User: The site on ribose 5-phosphate isomerase B is largely helical and crowded with lysines and an arginine, whose charged tips sit on long, greasy stems. How should an antibody Fv meet such a surface?

Target: MRVILASDHAGLRLKEKIKKYLARKKIEYEDLGTNSFKSVDYPDYALKVAEKVAKNNNTRGILVCGTGTGMTIAANKVKGIRAVAAYDAYSAKMSRIDNDTNVLGLRGRFFPLEKIKKIINVWLDTPFSGEKRHKWRIKKIRDYEMKR

Starting binder: VH: EVQLVESGGGLVQPGGSLRLSCAASGFDFIYDDMNWVRQAPGKGLEWVGEIDGLSKSSTTHYAESVKGRFTISRDDSKNSLYLQMNSLKTEDTAVYYCARLDDFGDSEYGDGFGLDPWGQGTTVTVSS VL: DIVMTQTPLSLSVTPGQPASISCKSSQSLLLNDGSYWLNWVLQKPGQSPQRLIYEGSNRASGVPDRFSGSGSGTDFTLKISRVEAEDVGVYYCMQVKTYVTFGQGTKLEIK

Modelled complex:
């Protein structure tokens, strides 16, 4: 599994900590920016990550901005993406088990680093359940996407 | 108030076994990678091994000098780390420290990647 | 394994004078953000090791600003601008890229 990362300027500090964490754990990653604290438009980065994740079944995306919400919204506009903004380990875990989420949005400001570490661990380690009722619900979402 | 305290050291004969414990207080180490480091008398620091924090299986890794003889384990409900030492040799005589890998820091702007805190150490003497 | 090599192994310094310790790694410790997988650790007489410098150049909490770290991939330096009596001990460089490896240590003594 490979992780594709991005942040806006508000998420940069946290993204850099996450990169070091992934590197120490020997998890491959690719950082798509931003690389400075200069203000940027978060959709430019969220869409780049989402497009790469959508093209490769063995990749996941991690997006970091101030609250985690904007980049998650933008990523969800890309076909094949199921992005979640997670603020606790339970939501991160269940997003994997039930919904096969492939992009994680994280709050980059005013949020405990201890919680971030737990959310990332759980989200990366938790497999999709594969239950038929959840596959069916995901199919409904995919069918709606294909109509566009 | 963050502390690591090792115990279980003592005198043991070559070929014997000993189990060291490391108790954490003032923090919850369930998500932290934990390490054992040793120091033979008059020598430098030598890494012994690491056990991963909460992840798939709490994976362990060992220095070549102890591989196959030492086993690291943890009990997260007791905030405790263990080192089982088997087939002990005289060259295993050392002070044994436990240490946390600090990867995100403890505070909003805490430090980054390194070993912190360290325990006070427990002495193992392997002698006939 | 990443081998860490320190020089000198022993250093005797007059109080108030600078000190410099070198460390070389067998592999690059460079991170993508320009920082390093390198730590400096101090073991004062009769004490446990304690973190001094992390990520190559950042001082750990409570470490005086007379300590500074620098490096370039495989070559690292710890500098003490003005040595004080409390700085006595053994200094280790330590990599945390692939598990952990220590240098041999540098014993700092006061003349």
């Amino acid at each position: 599994m490979r992780v594709i990362l991005a942040s806006d300027h508000a998420g940069l500090r946290l993204k850099e900590k996450i990169k070091k964490y992934l590197a120490r754990k020997k998890i491959e990653y690719e950082d798509l920016g931003t690389n400075s604290f200069k203000s940027v438009d978060y959709p430019d980065y969220a869409l780049k990550v989402a497009e790469k994740v959508a093209k490769n079944n063995n990749t996941r995306g991690i997006l970091v901005c101030g609250t985690g919400t904007g980049m998650t919204i933008a990523a969800n506009k890309v076909k094949g993406i199921r992005a979640v903004a997670a603020y606790d380990a339970y939501s991160a875990k269940m997003s994997r088990i039930d919904n096969d989420t492939n992009v994680l949005g994280l709050r980059g400001r005013f949020f405990p680093l201890e919680k971030i570490k737990k959310i990332i661990n759980v989200w990366l380690d938790t497999p999709f359940s594969g239950e038929k009722r959840h596959k069916w619900r995901i199919k409904k979402i995919r069918d709606y996407e294909m109509k566009r | 108030e963050v502390q690591l305290v090792e115990s279980g050291g003592g005198l043991v004969q070559p070929g014997g076994s000993l189990r060291l414990s490391c108790a954490a207080s003032g923090f919850d180490f369930i998500y932290d990678d934990m390490n054992w480091v040793r120091q033979a008398p008059g020598k430098g620091l030598e890494w012994v091994g690491e056990i991963d924090g909460l992840s798939k299986s709490s994976t362990t890794h060992y220095a070549e000098s102890v591989k196959g003889r030492f086993t690291i384990s943890r009990d997260d409900s007791k905030n405790s780390l263990y080192l089982q030492m088997n087939s002990l040799k005289t060259e295993d005589t050392a002070v044994y420290y436990c240490a946390r890998l600090d990867d995100f820091g403890d505070s909003e702007y805490g430090d980054g990647f390194g070993l912190d805190p360290w325990g006070q150490g427990t002495t193992v003497t392997v002698s006939s | 394994d990443i081998v860490m090599t320190q020089t000198p192994l022993s250093l005797s310094v007059t109080p108030g004078q600078p000190a410099s310790i070198s460390c070389k790694s067998s592999q690059s410790l460079l991170l993508n953000d320009g920082s390093y997988w390198l730590n400096w650790v101090l073991q004062k007489p009769g004490q446990s090791p304690q973190r001094l410098i992390y990520e190559g150049s950042n001082r750990a909490s409570g470490v005086p600003d007379r300590f500074s770290g620098s490096g370039s991939g495989t070559d690292f330096t710890l500098k003490i601008s003005r040595v004080e009596a409390e700085d006595v001990g053994v200094y280790y460089c330590m990599q945390v890229k692939t598990y952990v490896t220590f240098g041999q240590g540098t014993k700092l003594e006061i003349k």

Model: We can compare swaps one at a time with the baseline, the best design so far. All structures and outcomes here are computed predictions, untested by experiment. HC and LC mark the binder's heavy and light chains, each numbered sequentially rather than by an antibody scheme, and residues without a chain label belong to the target.

User: Describe the predicted binding consequence of HC L54R.

Model: None. In CDR-H2, HC Leu54 only grazes Asn121, and the arginine only grazes Asp125. Elsewhere HC Phe104 gains contact with Ile116, while HC Lys56 stops packing against Asp125 and LC Asn32 loses its hydrogen bond to Tyr29. The starting design remains the baseline.

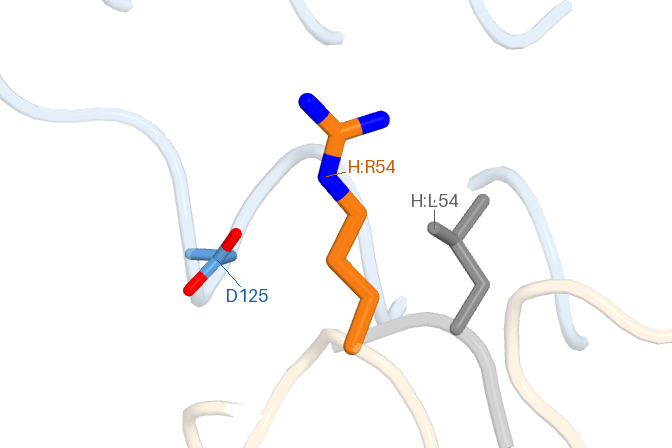
HC L54R near Asp125, with the old side chain in gray, the new one in orange and the target in blue. These views use one predicted model apiece and draw its polar contacts as dashes; some don't hold up in repeat predictions, and the text doesn't count them.

User: Say we put LC V96Y into the binder. Gain, loss, or no real change?

Model: A large predicted loss. LC Val96, in CDR-L3, makes a backbone hydrogen bond with Arg24, and the tyrosine variant has no reliably modelled pose. That bond needs no particular binder side chain, so the ring may simply be too bulky here. Valine stays.

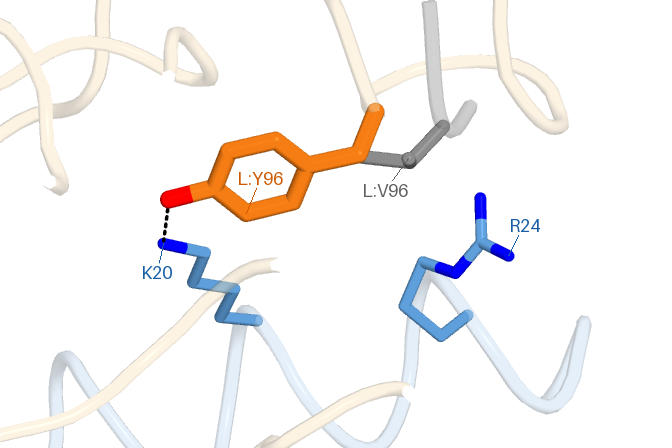
LC V96Y with target Lys20 and Arg24.

User: Relative to the baseline, would LC Y99E be expected to raise or lower binding?

Model: Lower it, most likely by a lot. LC Tyr99, in the same loop, also makes a backbone hydrogen bond with Arg24. Glutamate looks suited to a basic surface, yet the variant cannot be placed with confidence. Perhaps the ring helps hold the loop in shape. The swap is dropped.

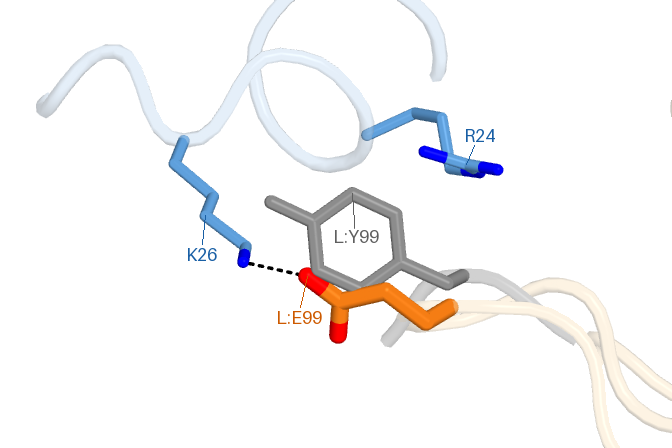
LC Y99E with target Arg24 and Lys26.

User: Tell me plainly whether LC S35Y helps or harms binding.

Model: It harms predicted binding badly. LC Ser35 in CDR-L1 hydrogen-bonds to Lys20, and with tyrosine the binding geometry becomes uncertain. Both have a hydroxyl, but tyrosine carries it much farther out, which may not suit the space. Serine stays.

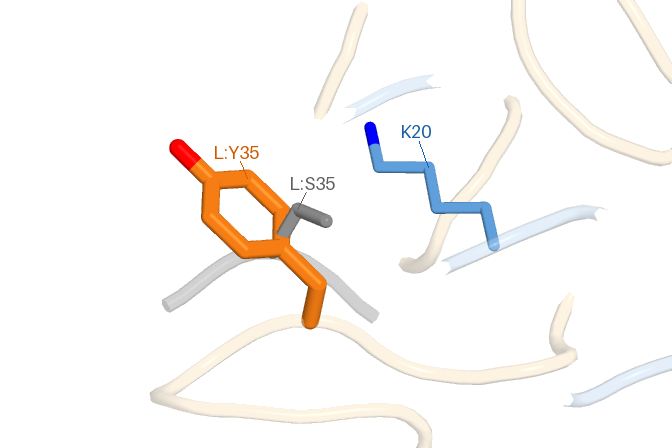
LC S35Y beside target Lys20.

User: Rate LC L31F as positive, negative, or null for affinity.

Model: Positive, by prediction. LC Leu31 in CDR-L1 rests against Lys20 alone, whereas phenylalanine covers Lys19, Lys20 and Ala23. A broad ring plausibly suits the nonpolar patch formed by lysine stems and an alanine methyl. Nearby, LC Tyr36 gains a backbone hydrogen bond with Lys20, and LC Asp33 gives up its Lys20 salt bridge and settles against Glu16. HC Lys56 also loses its packing against Asp125. This variant becomes the baseline.

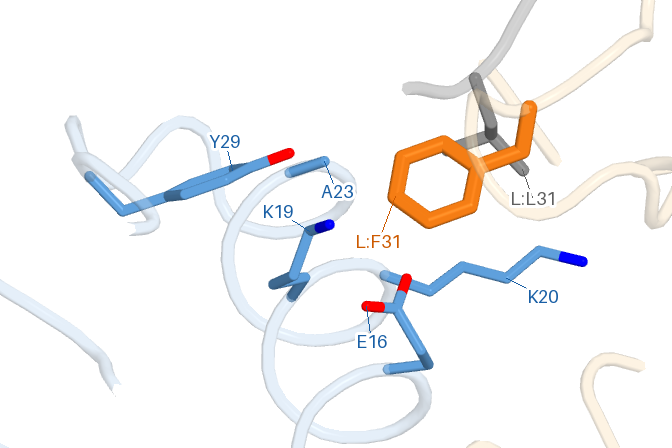
LC L31F among target Glu16, Lys19, Lys20, Ala23 and Tyr29.

User: Should LC W37Q be considered a gain-of-binding variant?

Model: No, it is predicted to lose a great deal of binding. LC Trp37 in CDR-L1 lies across Lys20, Ala23 and Arg24, and the glutamine variant yields no trustworthy pose. A slim, polar side chain probably cannot replace the indole's wide face along this helix. Tryptophan is kept.

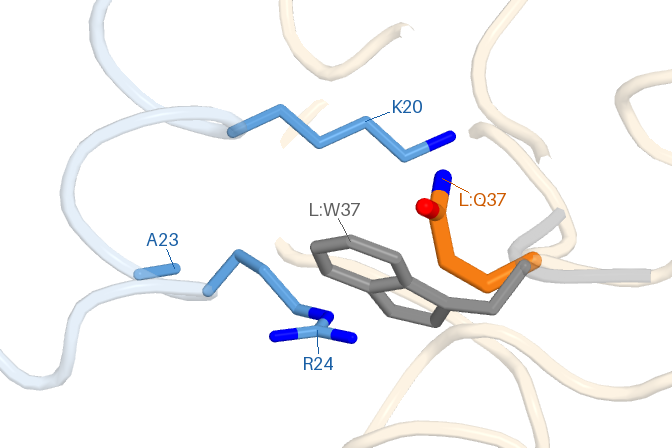
LC W37Q laid onto the earlier design's pose, with target Lys20, Ala23 and Arg24.

User: What effect is LC T98E predicted to have on binding?

Model: None. LC Thr98 in CDR-L3 hardly reaches Lys26, and glutamate forms a salt bridge with it. HC Phe104 also picks up Leu14, while HC Asp103 stops packing against Lys117. The new ion pair may only just repay the cost of drawing both charges out of water. The baseline is unchanged.

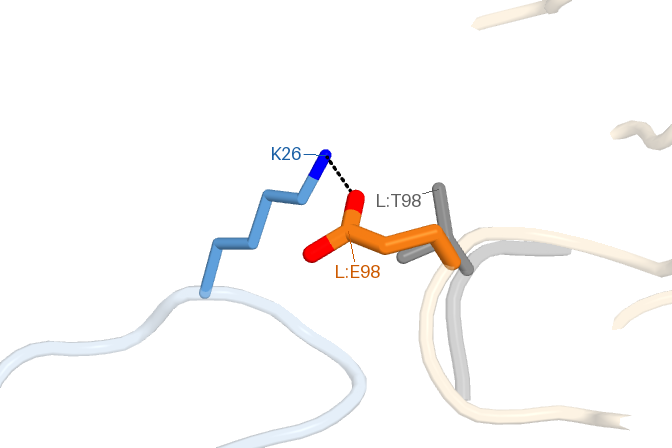
LC T98E beside target Lys26.

User: Suppose the next step is HC F113L. Gain, loss, or no real change?

Model: A heavy loss in predicted binding. HC Phe113 in CDR-H3 sits against Lys20, Tyr21 and Arg24, and with leucine no dependable complex emerges. Leucine is also hydrophobic, which suggests that the ring's size or flatness matters. Phenylalanine stays.

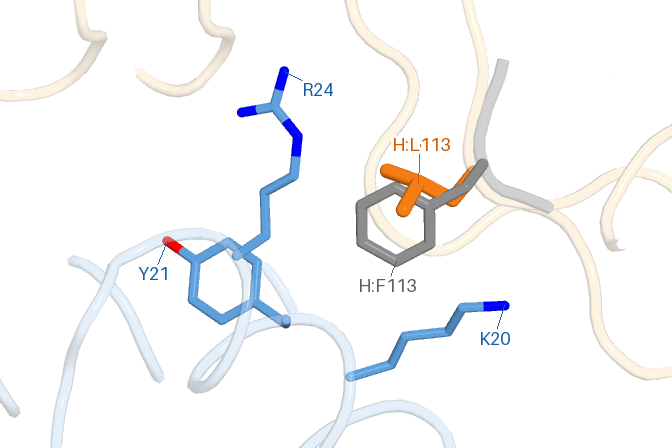
HC F113L with target Lys20, Tyr21 and Arg24.

User: On the baseline that now carries LC Phe31, would HC L54R raise or lower binding?

Model: Raise it, the prediction says. Where HC Leu54 merely brushes Asn121, the arginine now forms a salt bridge with Asp125, an acidic spot on this mostly basic surface. HC Asp103 loses its packing against Lys117. The bridge is missing in the earlier, neutral step and may account for the difference, though the contacts don't explain why it forms only in this background. HC Arg54 joins the baseline.

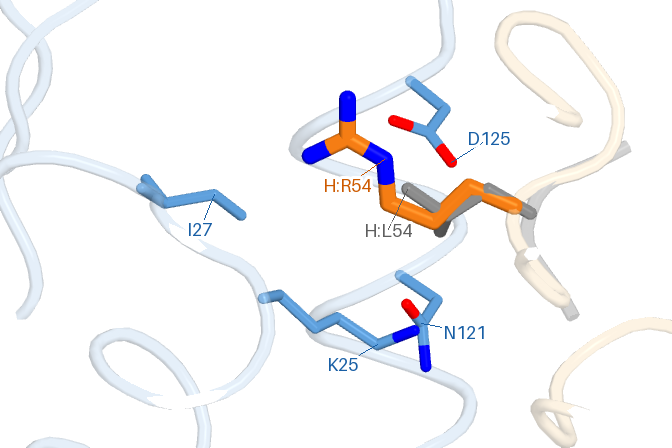
HC L54R among target Lys25, Ile27, Asn121 and Asp125.

User: Plainly, does HC S55V help or harm?

Model: It helps predicted binding. HC Ser55 in CDR-H2 scarcely meets Asp125, while valine nestles against Asn121 and Leu124, giving the target's leucine a nonpolar partner. HC Tyr31 in CDR-H1 also gains a backbone hydrogen bond with Lys25, plus packing and a hydrogen bond with Asp125. The benefit may therefore come from both loops. HC Val55 is carried forward.

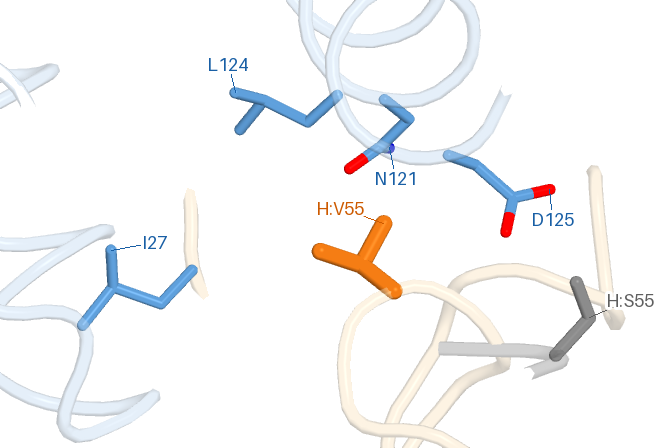
HC S55V, the old binder laid onto the new pose, with target Ile27, Asn121, Leu124 and Asp125.

User: Is HC F113D positive, negative, or null for affinity?

Model: Strongly negative, as modelled. Aspartate forms a salt bridge with Lys20 but gives up the ring's packing against Lys20, Tyr21 and Arg24. Elsewhere HC Lys56 gains contact with Lys26, and LC Asp33 no longer has its charge close to Glu16. Apparently none of this makes up for the missing ring, so the baseline holds.

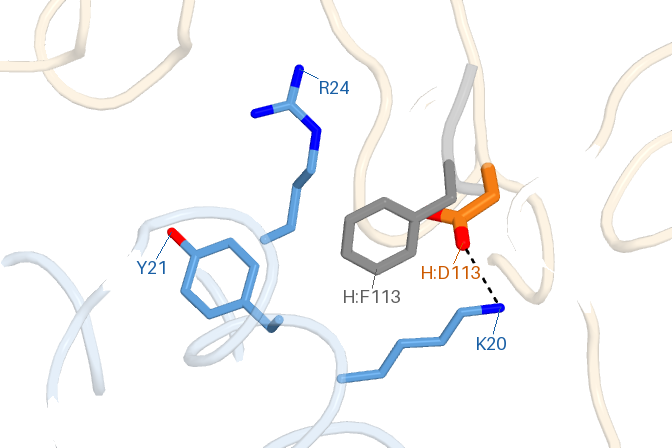
HC F113D with target Lys20, Tyr21 and Arg24.

User: Does LC D33Y count as a gain-of-binding variant?

Model: No, predicted binding is about the same. LC Asp33 in CDR-L1 lies against Glu16, putting like charges together. Tyrosine keeps the contact without the charge and hydrogen-bonds to the backbone of target Asn35, while LC Asn32 gains a hydrogen bond to Glu16. The contacts look better and don't explain the flat result. The swap is not kept.

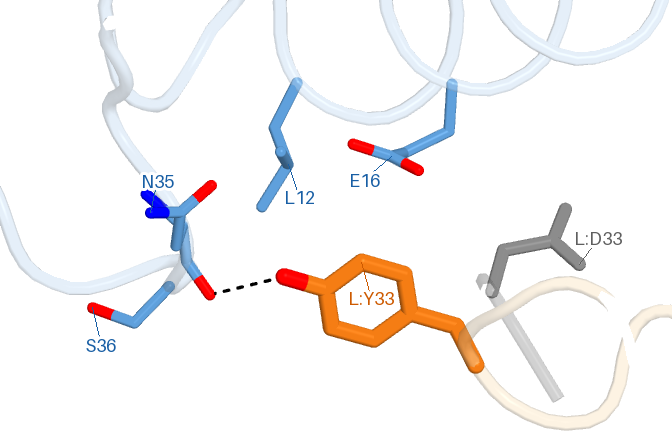
LC D33Y among target Leu12, Glu16, Asn35 and Ser36.

User: Give me a verdict on the predicted effect of HC D106S on binding.

Model: None. HC Asp106 in CDR-H3 just skims Glu114, and serine just skims Leu113 and Glu114. Neither engages the target much, so there is probably little to gain or lose by removing the charge. The baseline stands.

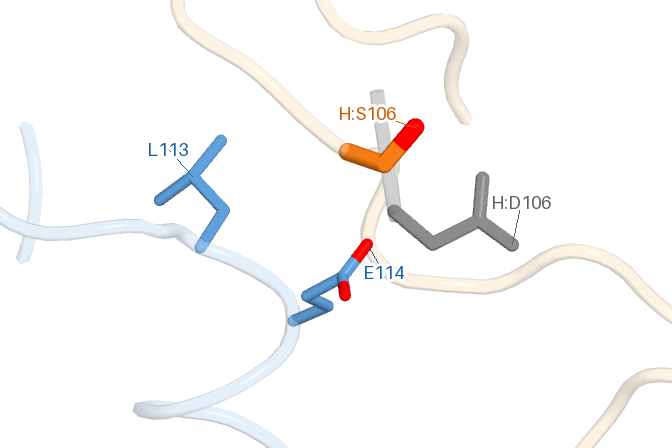
HC D106S near target Leu113 and Glu114.

User: Say we introduce HC E50Y. Gain, loss, or no real change?

Model: A loss, and a large one by prediction. HC Glu50 in CDR-H2 forms a salt bridge with Arg24, whereas tyrosine finds no stable partner on the target. HC Tyr31 also loses its hold on Lys25 and Asp125 and meets Lys118, which now pairs with HC Asp28. The acid likely anchors Arg24, though tyrosine's bulk could add to the damage. Glutamate stays.

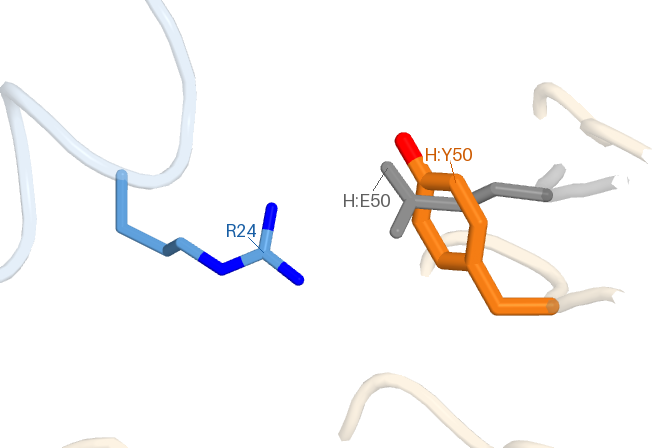
HC E50Y beside target Arg24.

User: Against the baseline, would HC F113E be expected to raise or lower binding?

Model: Lower it, most likely sharply. Glutamate both lies against Lys20 and forms a salt bridge with it, but the ring's contacts with Tyr21 and Arg24 are gone. Taken with leucine and aspartate, this suggests that the position needs a face broad enough to span Lys20, Tyr21 and Arg24 together. HC Phe113 remains.

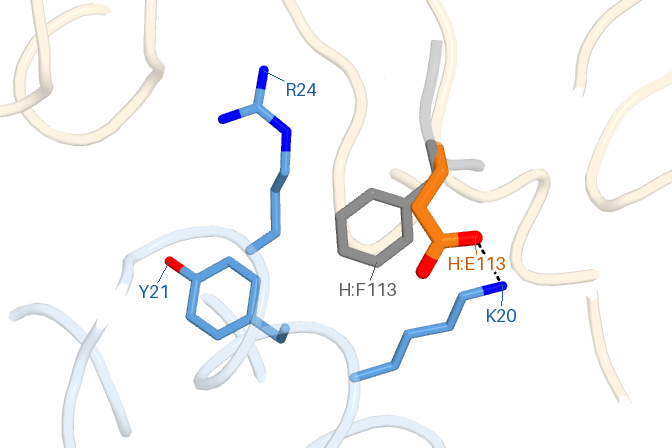
HC F113E with target Lys20, Tyr21 and Arg24.

User: Tell me whether LC S35E helps or harms.

Model: It harms predicted binding, though less than tyrosine does there. The hydrogen bond from LC Ser35 to Lys20 gives way to a glancing touch, despite the opposite charges. LC Asp33 also comes away from Glu16. Both replacements are longer than serine, so a short reach seems to matter, and serine is kept.

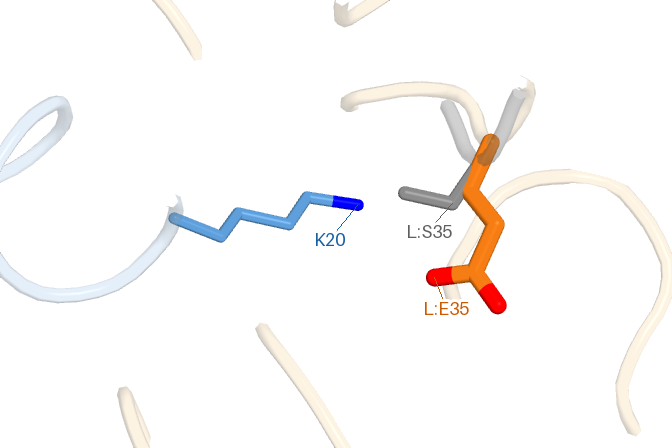
LC S35E beside target Lys20.

User: How does HC L101V rate for affinity: positive, negative, or null?

Model: Null, as computed. HC Leu101 in CDR-H3 leans on Arg24, and valine does too. HC Asp33 gains a salt bridge with Arg24, and the like charges of LC Asp33 and Glu16 separate, with no net benefit. Either aliphatic side chain seems adequate, and the baseline keeps leucine.

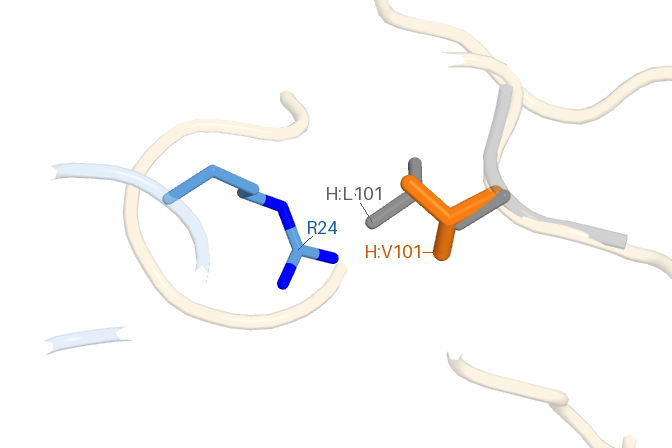
HC L101V beside target Arg24.

User: Which design comes out best overall?

Model: The one carrying HC L54R/S55V and LC L31F. It is predicted to bind far better than the start, and its interface is modelled with confidence.

Its sequence: VH: EVQLVESGGGLVQPGGSLRLSCAASGFDFIYDDMNWVRQAPGKGLEWVGEIDGRVKSSTTHYAESVKGRFTISRDDSKNSLYLQMNSLKTEDTAVYYCARLDDFGDSEYGDGFGLDPWGQGTTVTVSS VL: DIVMTQTPLSLSVTPGQPASISCKSSQSLLFNDGSYWLNWVLQKPGQSPQRLIYEGSNRASGVPDRFSGSGSGTDFTLKISRVEAEDVGVYYCMQVKTYVTFGQGTKLEIK

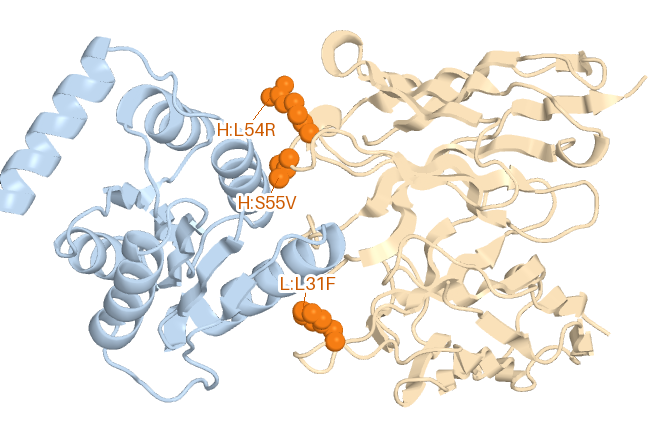
The whole final complex, with the target in pale blue, the binder in pale orange and the side chains that differ from the start as orange spheres.

User: So what does this target want from a binder?

Model: The predictions favor aromatic faces along the helix from Lys19 to Arg24, supplied by HC Phe113, LC Trp37 and LC Phe31. Around them they favor well-placed polar partners: HC Glu50 and backbone hydrogen bonds at LC Val96 and LC Tyr99 for Arg24, and the small LC Ser35 for Lys20. On the other helix, they favor HC Arg54 where it can pair with Asp125, and the compact, nonpolar HC Val55 against Asn121 and Leu124.

The modelled interface also has HC Phe104 in a hydrophobic patch around Tyr21 and Ile116, and binder acids paired with Lys20, Lys25 and Lys117, though no swap tests these.

The predictions argue against trading the central rings for smaller or charged side chains, lengthening LC Ser35, or putting tyrosine in place of LC Val96 or HC Glu50. Although the site is basic, none of the added acids improves predicted binding, so preserve the packing first and add charge only where it fits.